The target is ATP-dependent RNA helicase PRP5/DDX46/KHDC4 KH domain-containing protein.

Target sequence: MGEHYEGELEINDFPLNARWKVTHKETLGPISEWTGAAITTRGQFFPSGKVPGPGDRKLYLFIQGPTEQSVNRAKAELKRVLEDITNPN

Starting antibody Fv, numbered sequentially along each chain: VH: EVQLVESGGGLVQPGGSLRLSCAASGFTISSAFMHWVRQAPGKGLEWVAYISARRGYTSYADSVKGRFTISADTSKNTAYLQMNSLRAEDTAVYYCARTLFPSGRAKILDYWGQGTLVTVSS VL: DIQMTQSPSSLSASVGDRVTITCRASQSIFNDLAWYQQKPGKAPKLLIYSASSLRSGVPSRFSGSRSGTDFTLTISSLQPEDFATYYCQQTLRRRKTFGQGTKVEIK

Predicted complex (target, then binder):
Amino acid sequence: MGEHYEGELEINDFPLNARWKVTHKETLGPISEWTGAAITTRGQFFPSGKVPGPGDRKLYLFIQGPTEQSVNRAKAELKRVLEDITNPN
Amino acid sequence: EVQLVESGGGLVQPGGSLRLSCAASGFTISSAFMHWVRQAPGKGLEWVAYISARRGYTSYADSVKGRFTISADTSKNTAYLQMNSLRAEDTAVYYCARTLFPSGRAKILDYWGQGTLVTVSS
Amino acid sequence: DIQMTQSPSSLSASVGDRVTITCRASQSIFNDLAWYQQKPGKAPKLLIYSASSLRSGVPSRFSGSRSGTDFTLTISSLQPEDFATYYCQQTLRRRKTFGQGTKVEIK
């Protein structure tokens, strides 16, 4: 248990291209190296108007790190990726 | 002791190219993130780019993206900044600096070089 | 990008004065804030990291603090060697941003 700080970032309601980019290994590798956090995709995608069943969750990124700062930095980097795609220049 | 020595600055015309070098000693650059930070005459500090010398991952400031390329040669313990399509606003002293790779509490620039001047002028 | 706004842009002070410089982040950066000192013709030097931690060898008259997104660098009793320009920097994201600097001048 080297990672004992956790964070989550819900991504379900972002556009497909944003969800794709933020889960792609070429995006996640540099972020994980810089921050020391591990980032995994959890839950499942639910289209607008659908509600998750019991025990199900909307699509999110699960972030684990050895320090609170590691998790905070990873979340900040992931938010920047989402912002860059949804608010291009 | 840690030292960073920049070189390669000079006078260049707009649209020209220059390559800066940052020779490191007292540590191996594969244990660090290497950065370039610039300072226009009389102005503040502007971060330019970083590289993970170990993995080759990079990121750039929007103002230089597509024109500048940061690279590293671990066998020479040196980082580089290739600057293409230079503009007058790129005129600055260019510093290299490091962040130690092992995850510490801070992602700071703990050692800086002396800087090298790049002047872009007709 | 995360904007860092420093104030004042310059100040005049006498040796022995208490000096404070503030830096405001445009969004939460937690304690991921560094302070640098730069003298003319020299590279910046790290003074403080993680908002309030002094780098080894930095005199104890320097201190840093945080209140929300507002950060303060304090020099409790200004010395002749402290006349310089001071920069804050967010260290939350890989894309680093600096405040515009605060020049501390002799009165």

The structures and binding effects described here, however plausible, are computed predictions rather than measurements.

Round 1 mutates light-chain Lys96 to Phe in CDR-L3, where the lysine lies against target Trp34. We would expect this variant to bind more strongly than the starting design, and it becomes the template, the best design so far, on which further mutations are made. Phe96 touches the same tryptophan, and an aromatic ring probably suits the indole better than a charged chain does.

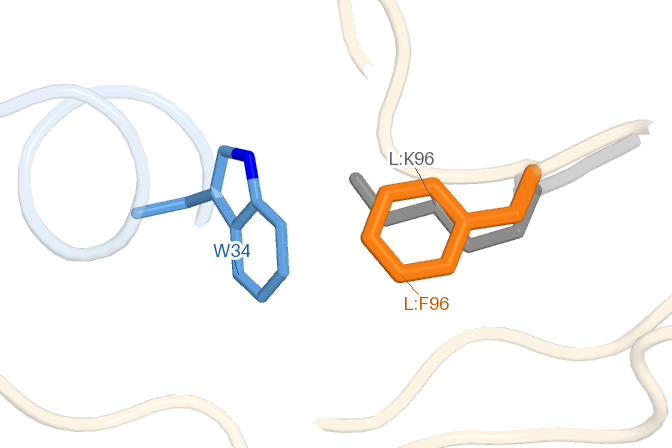
Light-chain Lys96 to Phe beside target Trp34, with the old side chain gray, the new one orange and the target blue. These views use one predicted model apiece and draw its polar contacts as dashes; only those that persist from model to model count as bonds in the text.

Round 2 changes light-chain Phe30 to Tyr in CDR-L1, where the ring rests on target Asn72. Binding is predicted to be on par with that of the template, which is kept. Tyrosine makes the same contact, so its hydroxyl seems to add little.

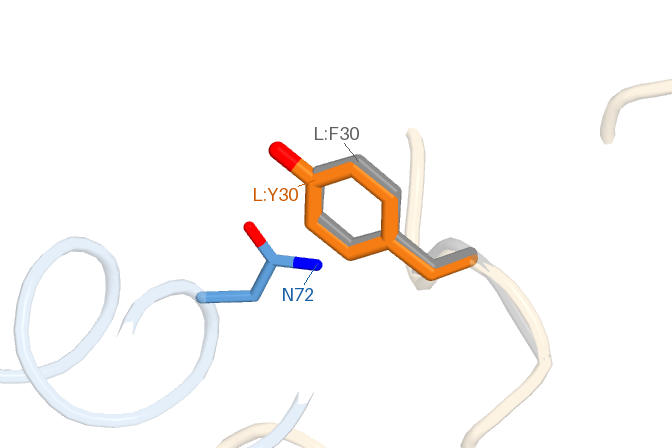
Light-chain Phe30 to Tyr beside target Asn72.

Round 3 takes heavy-chain Phe101 to Lys, replacing a CDR-H3 ring that leans on target Glu33. The binder bearing this mutation is modelled to hold the target about as well as the template, which stays unchanged. Lys101 forms a salt bridge with that glutamate, while heavy-chain Arg54 loses its own and heavy-chain Thr99 leaves target Trp34. The gain and losses may cancel.

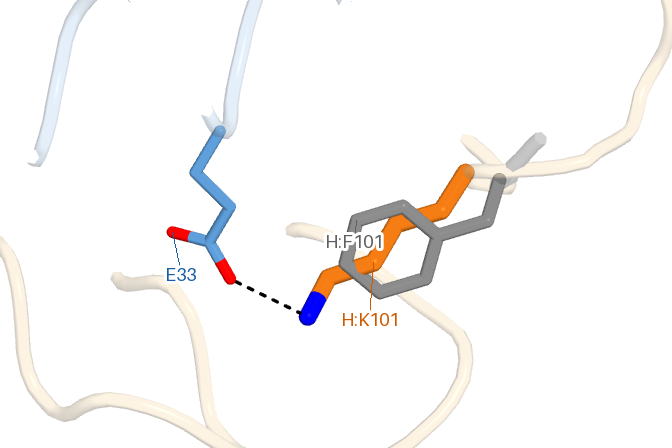
Heavy-chain Phe101 to Lys beside target Glu33.

Round 4 mutates light-chain Arg95 to Pro in CDR-L3, where the arginine touches target Arg80 despite their like charges. The variant is predicted to bind worse. Proline makes no lasting contact, and its neighbours rearrange: they gain some packing, but light-chain Arg93 loses its hydrogen bond to the target Ala76 backbone and light-chain Arg94 leaves target Trp34. Disturbing the loop probably outweighs any relief from repulsion.

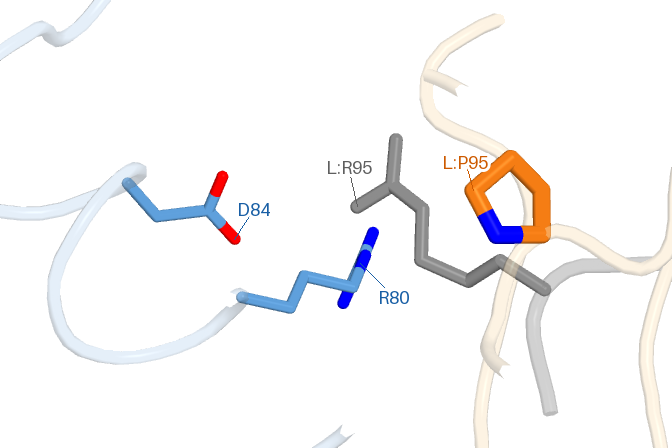
Light-chain Arg95 to Pro near target Arg80 and Asp84.

Round 5 changes heavy-chain Arg54 to Glu in CDR-H2, where the arginine forms a salt bridge with target Glu33. We would expect weaker binding than the template's. Glu54 sits close to the target's carboxylate, probably turning attraction into repulsion.

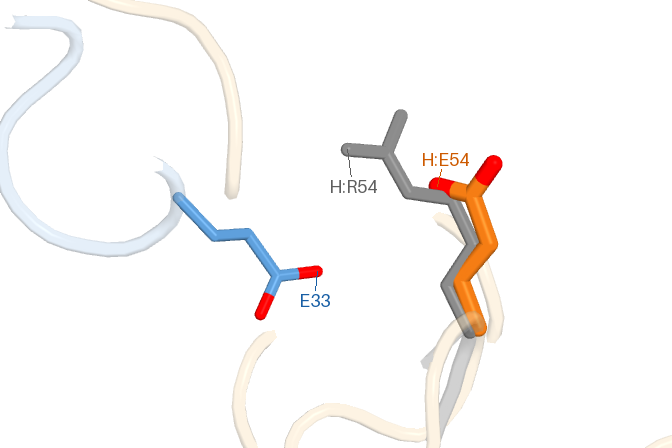
Heavy-chain Arg54 to Glu beside target Glu33.

Round 6 takes light-chain Phe96 to Asp, replacing the ring against target Trp34. The computed binding is weaker than that of the template. Aspartate finds no stable partner, and heavy-chain Thr99 also loses the tryptophan. As in round 1, this site appears to prefer a large nonpolar surface to a charge.

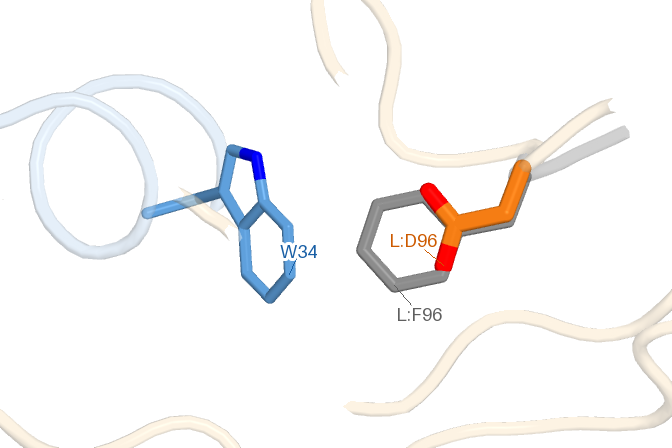
Light-chain Phe96 to Asp near target Trp34.

Round 7 mutates heavy-chain Phe33 to Met in CDR-H1, where the ring contacts target Glu33 and Trp34. The binder carrying methionine is predicted to hold the target less well than the template. Both contacts persist, although heavy-chain Thr99 leaves the tryptophan. A flexible chain may support these residues less well than a flat ring.

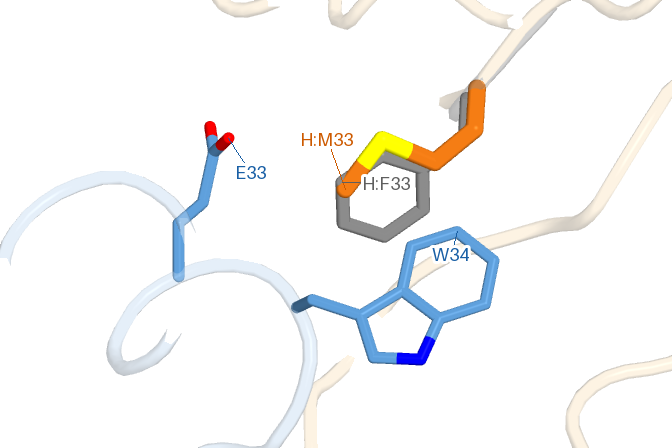
Heavy-chain Phe33 to Met beside target Glu33 and Trp34.

Round 8 changes light-chain Leu92 to Met in CDR-L3, where leucine nestles against Asn72, Arg73 and Ala76 of a target helix. The variant is modelled to bind worse. Methionine reaches the same residues, and heavy-chain Thr99 loses target Trp34. That loss is tolerated in round 3, so the contacts give no clear explanation, though leucine's branched shape may fit better.

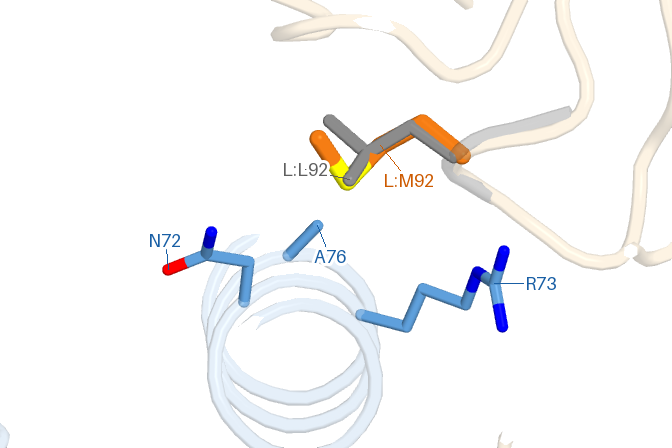
Light-chain Leu92 to Met beside target Asn72, Arg73 and Ala76.

Round 9 takes heavy-chain Lys107 to Glu in CDR-H3. The lysine lies against target Trp34 and Arg73 and hydrogen-bonds to the tryptophan's backbone. We would expect stronger binding from this variant, which becomes the template. Glu107 has no persistent target contact, but heavy-chain Gly104 gains a backbone-to-backbone hydrogen bond with target Trp34, and heavy-chain Ile108 settles against that residue. Light-chain Asp32 gains a hydrogen bond to target Gln69, while light-chain Arg93 loses its bond to target Ala76. The benefit may come from reseating the loop and removing a positive charge near target Arg73.

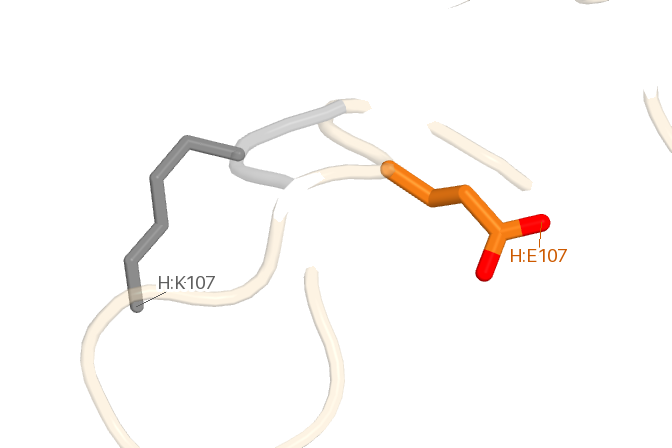
Heavy-chain Lys107 to Glu, with the old binder superimposed on the new pose.

Round 10 mutates light-chain Leu92 to Phe, again at the contact with target Asn72, Arg73 and Ala76. Predicted binding is far weaker than that of the template. The ring keeps those partners, but CDR-H3 shifts. Heavy-chain Glu107 now touches target Trp34 and pairs with target Arg73, while heavy-chain Thr99, Ser103 and Gly104 lose their hold on target Glu33 and Trp34. Together with round 8, this suggests a site closely fitted to leucine, where extra bulk disturbs the wider interface.

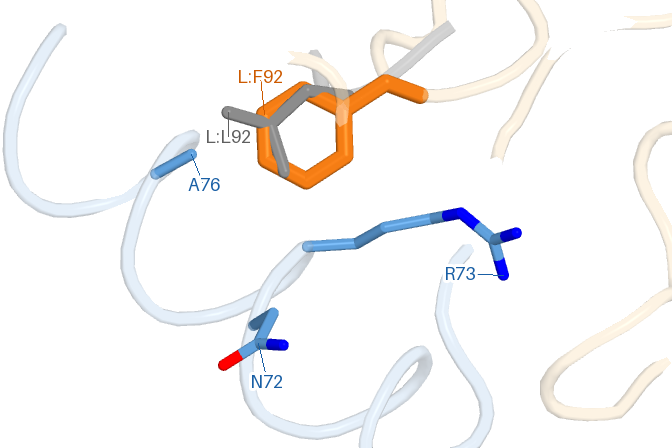
Light-chain Leu92 to Phe beside target Asn72, Arg73 and Ala76.

Round 11 changes light-chain Arg93 to Thr in CDR-L3. The arginine runs along target Ala76, Glu77 and Arg80 and forms a salt bridge with target Glu83. The binder bearing threonine is predicted to hold the target better than the template, and replaces it. Only the alanine contact remains, so contacts alone do not explain the gain. A short, neutral side chain may ease the crowding of positive charge near target Arg80.

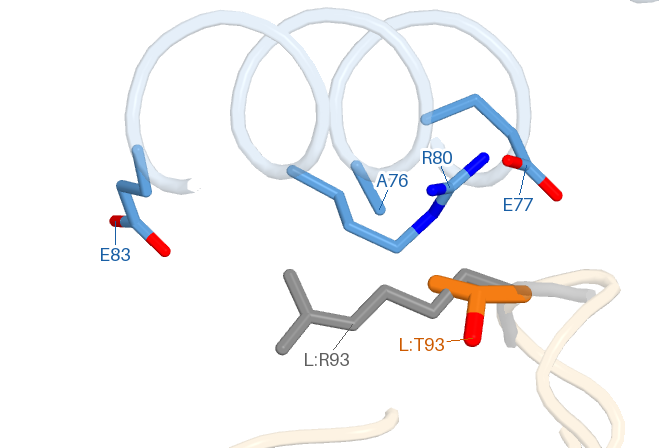
Light-chain Arg93 to Thr near target Ala76, Glu77, Arg80 and Glu83.

Round 12 repeats heavy-chain Phe101 to Lys on the current template, where the ring still meets target Glu33. The variant is computed to bind far worse. The salt bridge forms as in round 3, and heavy-chain Glu107 touches target Arg73. However, heavy-chain Ser103 and Gly104 lose their hydrogen bonds to the target backbone, and heavy-chain Ile108 leaves target Trp34. A previously neutral mutation probably becomes costly because the reseated loop relies on the ring.

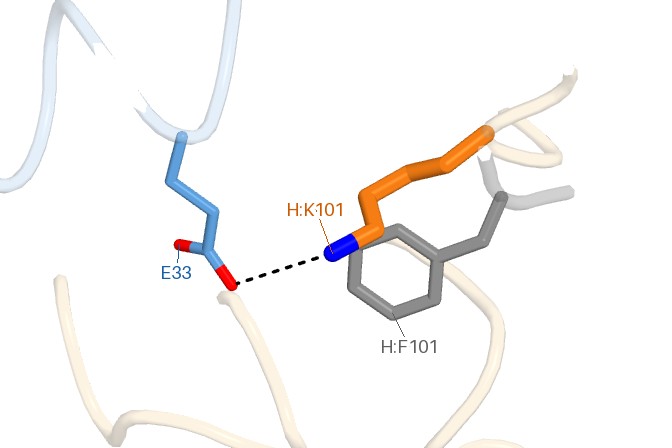
Heavy-chain Phe101 to Lys beside target Glu33.

Round 13 takes heavy-chain Arg105 to Ser in CDR-H3, where its backbone hydrogen-bonds to target Arg73. We would expect binding to be weaker than the template's. That bond survives, but heavy-chain Ser103 replaces Gly104 as the partner of the target Trp34 backbone. The arginine side chain may therefore help shape the loop.

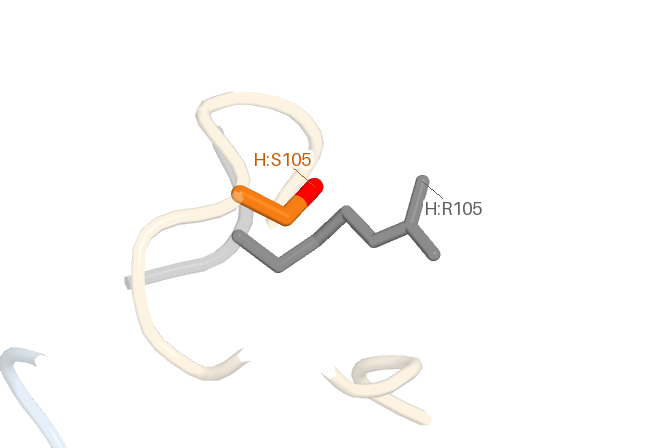
Heavy-chain Arg105 to Ser in close-up.

Round 14 mutates heavy-chain Ser103 to Tyr in CDR-H3, where serine hydrogen-bonds to the backbone of target Glu33. Modelled binding is weaker than that of the template. Tyrosine loses the bond and only grazes target Gly36, probably because it is too long to place its hydroxyl as serine does.

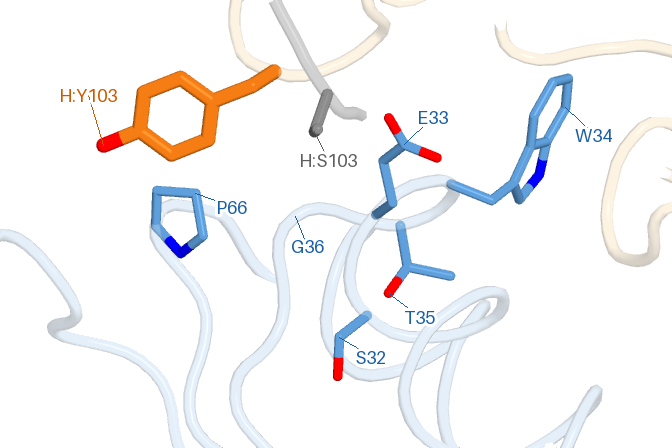
Heavy-chain Ser103 to Tyr near target Ser32 through Gly36 and Pro66.

Round 15 changes light-chain Thr91 to Gly in CDR-L3, where the threonine backbone hydrogen-bonds to target Arg73. The binder bearing glycine is predicted to hold the target far less well than the template. Gly91 merely brushes target Trp34 and Arg73. Heavy-chain Ala106 and Glu107 pick up contacts with those residues, but heavy-chain Thr99, Ser103 and Gly104 lose their target contacts. Glycine's flexibility may unsettle both CDR3 loops.

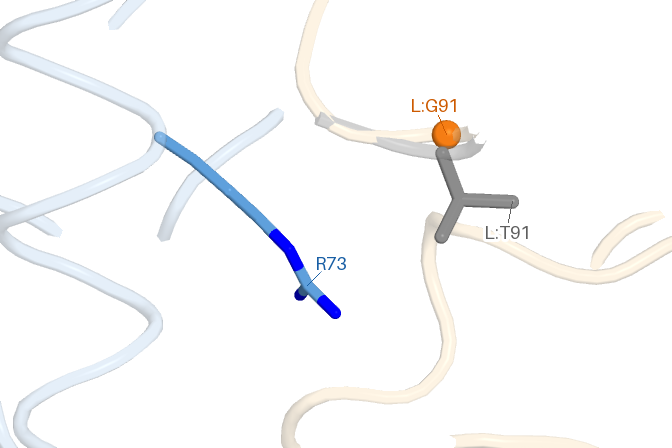
Light-chain Thr91 to Gly beside target Arg73.

The best design is the template from round 11, combining light-chain Lys96 to Phe, heavy-chain Lys107 to Glu and light-chain Arg93 to Thr. It is predicted to bind far better than the starting design, and its interface is modelled with confidence.

Final sequence: VH: EVQLVESGGGLVQPGGSLRLSCAASGFTISSAFMHWVRQAPGKGLEWVAYISARRGYTSYADSVKGRFTISADTSKNTAYLQMNSLRAEDTAVYYCARTLFPSGRAEILDYWGQGTLVTVSS VL: DIQMTQSPSSLSASVGDRVTITCRASQSIFNDLAWYQQKPGKAPKLLIYSASSLRSGVPSRFSGSRSGTDFTLTISSLQPEDFATYYCQQTLTRRFTFGQGTKVEIK

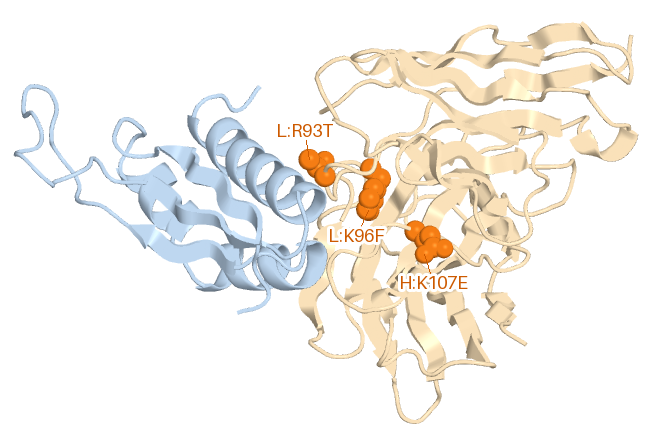
The final complex, with the target pale blue, the binder pale orange and the mutated side chains as orange spheres.

The predictions favor a binder that surrounds target Glu33 and Trp34. The tryptophan is best served by aromatic rings at light-chain 96 and heavy-chain 33, and the glutamate by a positive charge at heavy-chain 54 and a ring at heavy-chain 101. Small heavy-chain Ser103 and Gly104 bond to the target backbone there, apparently helped by heavy-chain Arg105 and by Glu rather than Lys at heavy-chain 107.

Along the target helix bearing Arg73, the favored light chain has Asp32 and Thr91 engaging that arginine, a branched Leu92, a short, neutral Thr93, and Arg rather than Pro at 95. The predictions argue against charge at light-chain 96, an acid at heavy-chain 54, glycine at light-chain 91 and bulky rings at light-chain 92 or heavy-chain 103. They also disfavor new salt bridges that come at the cost of CDR-H3's hydrogen bonds to the target backbone.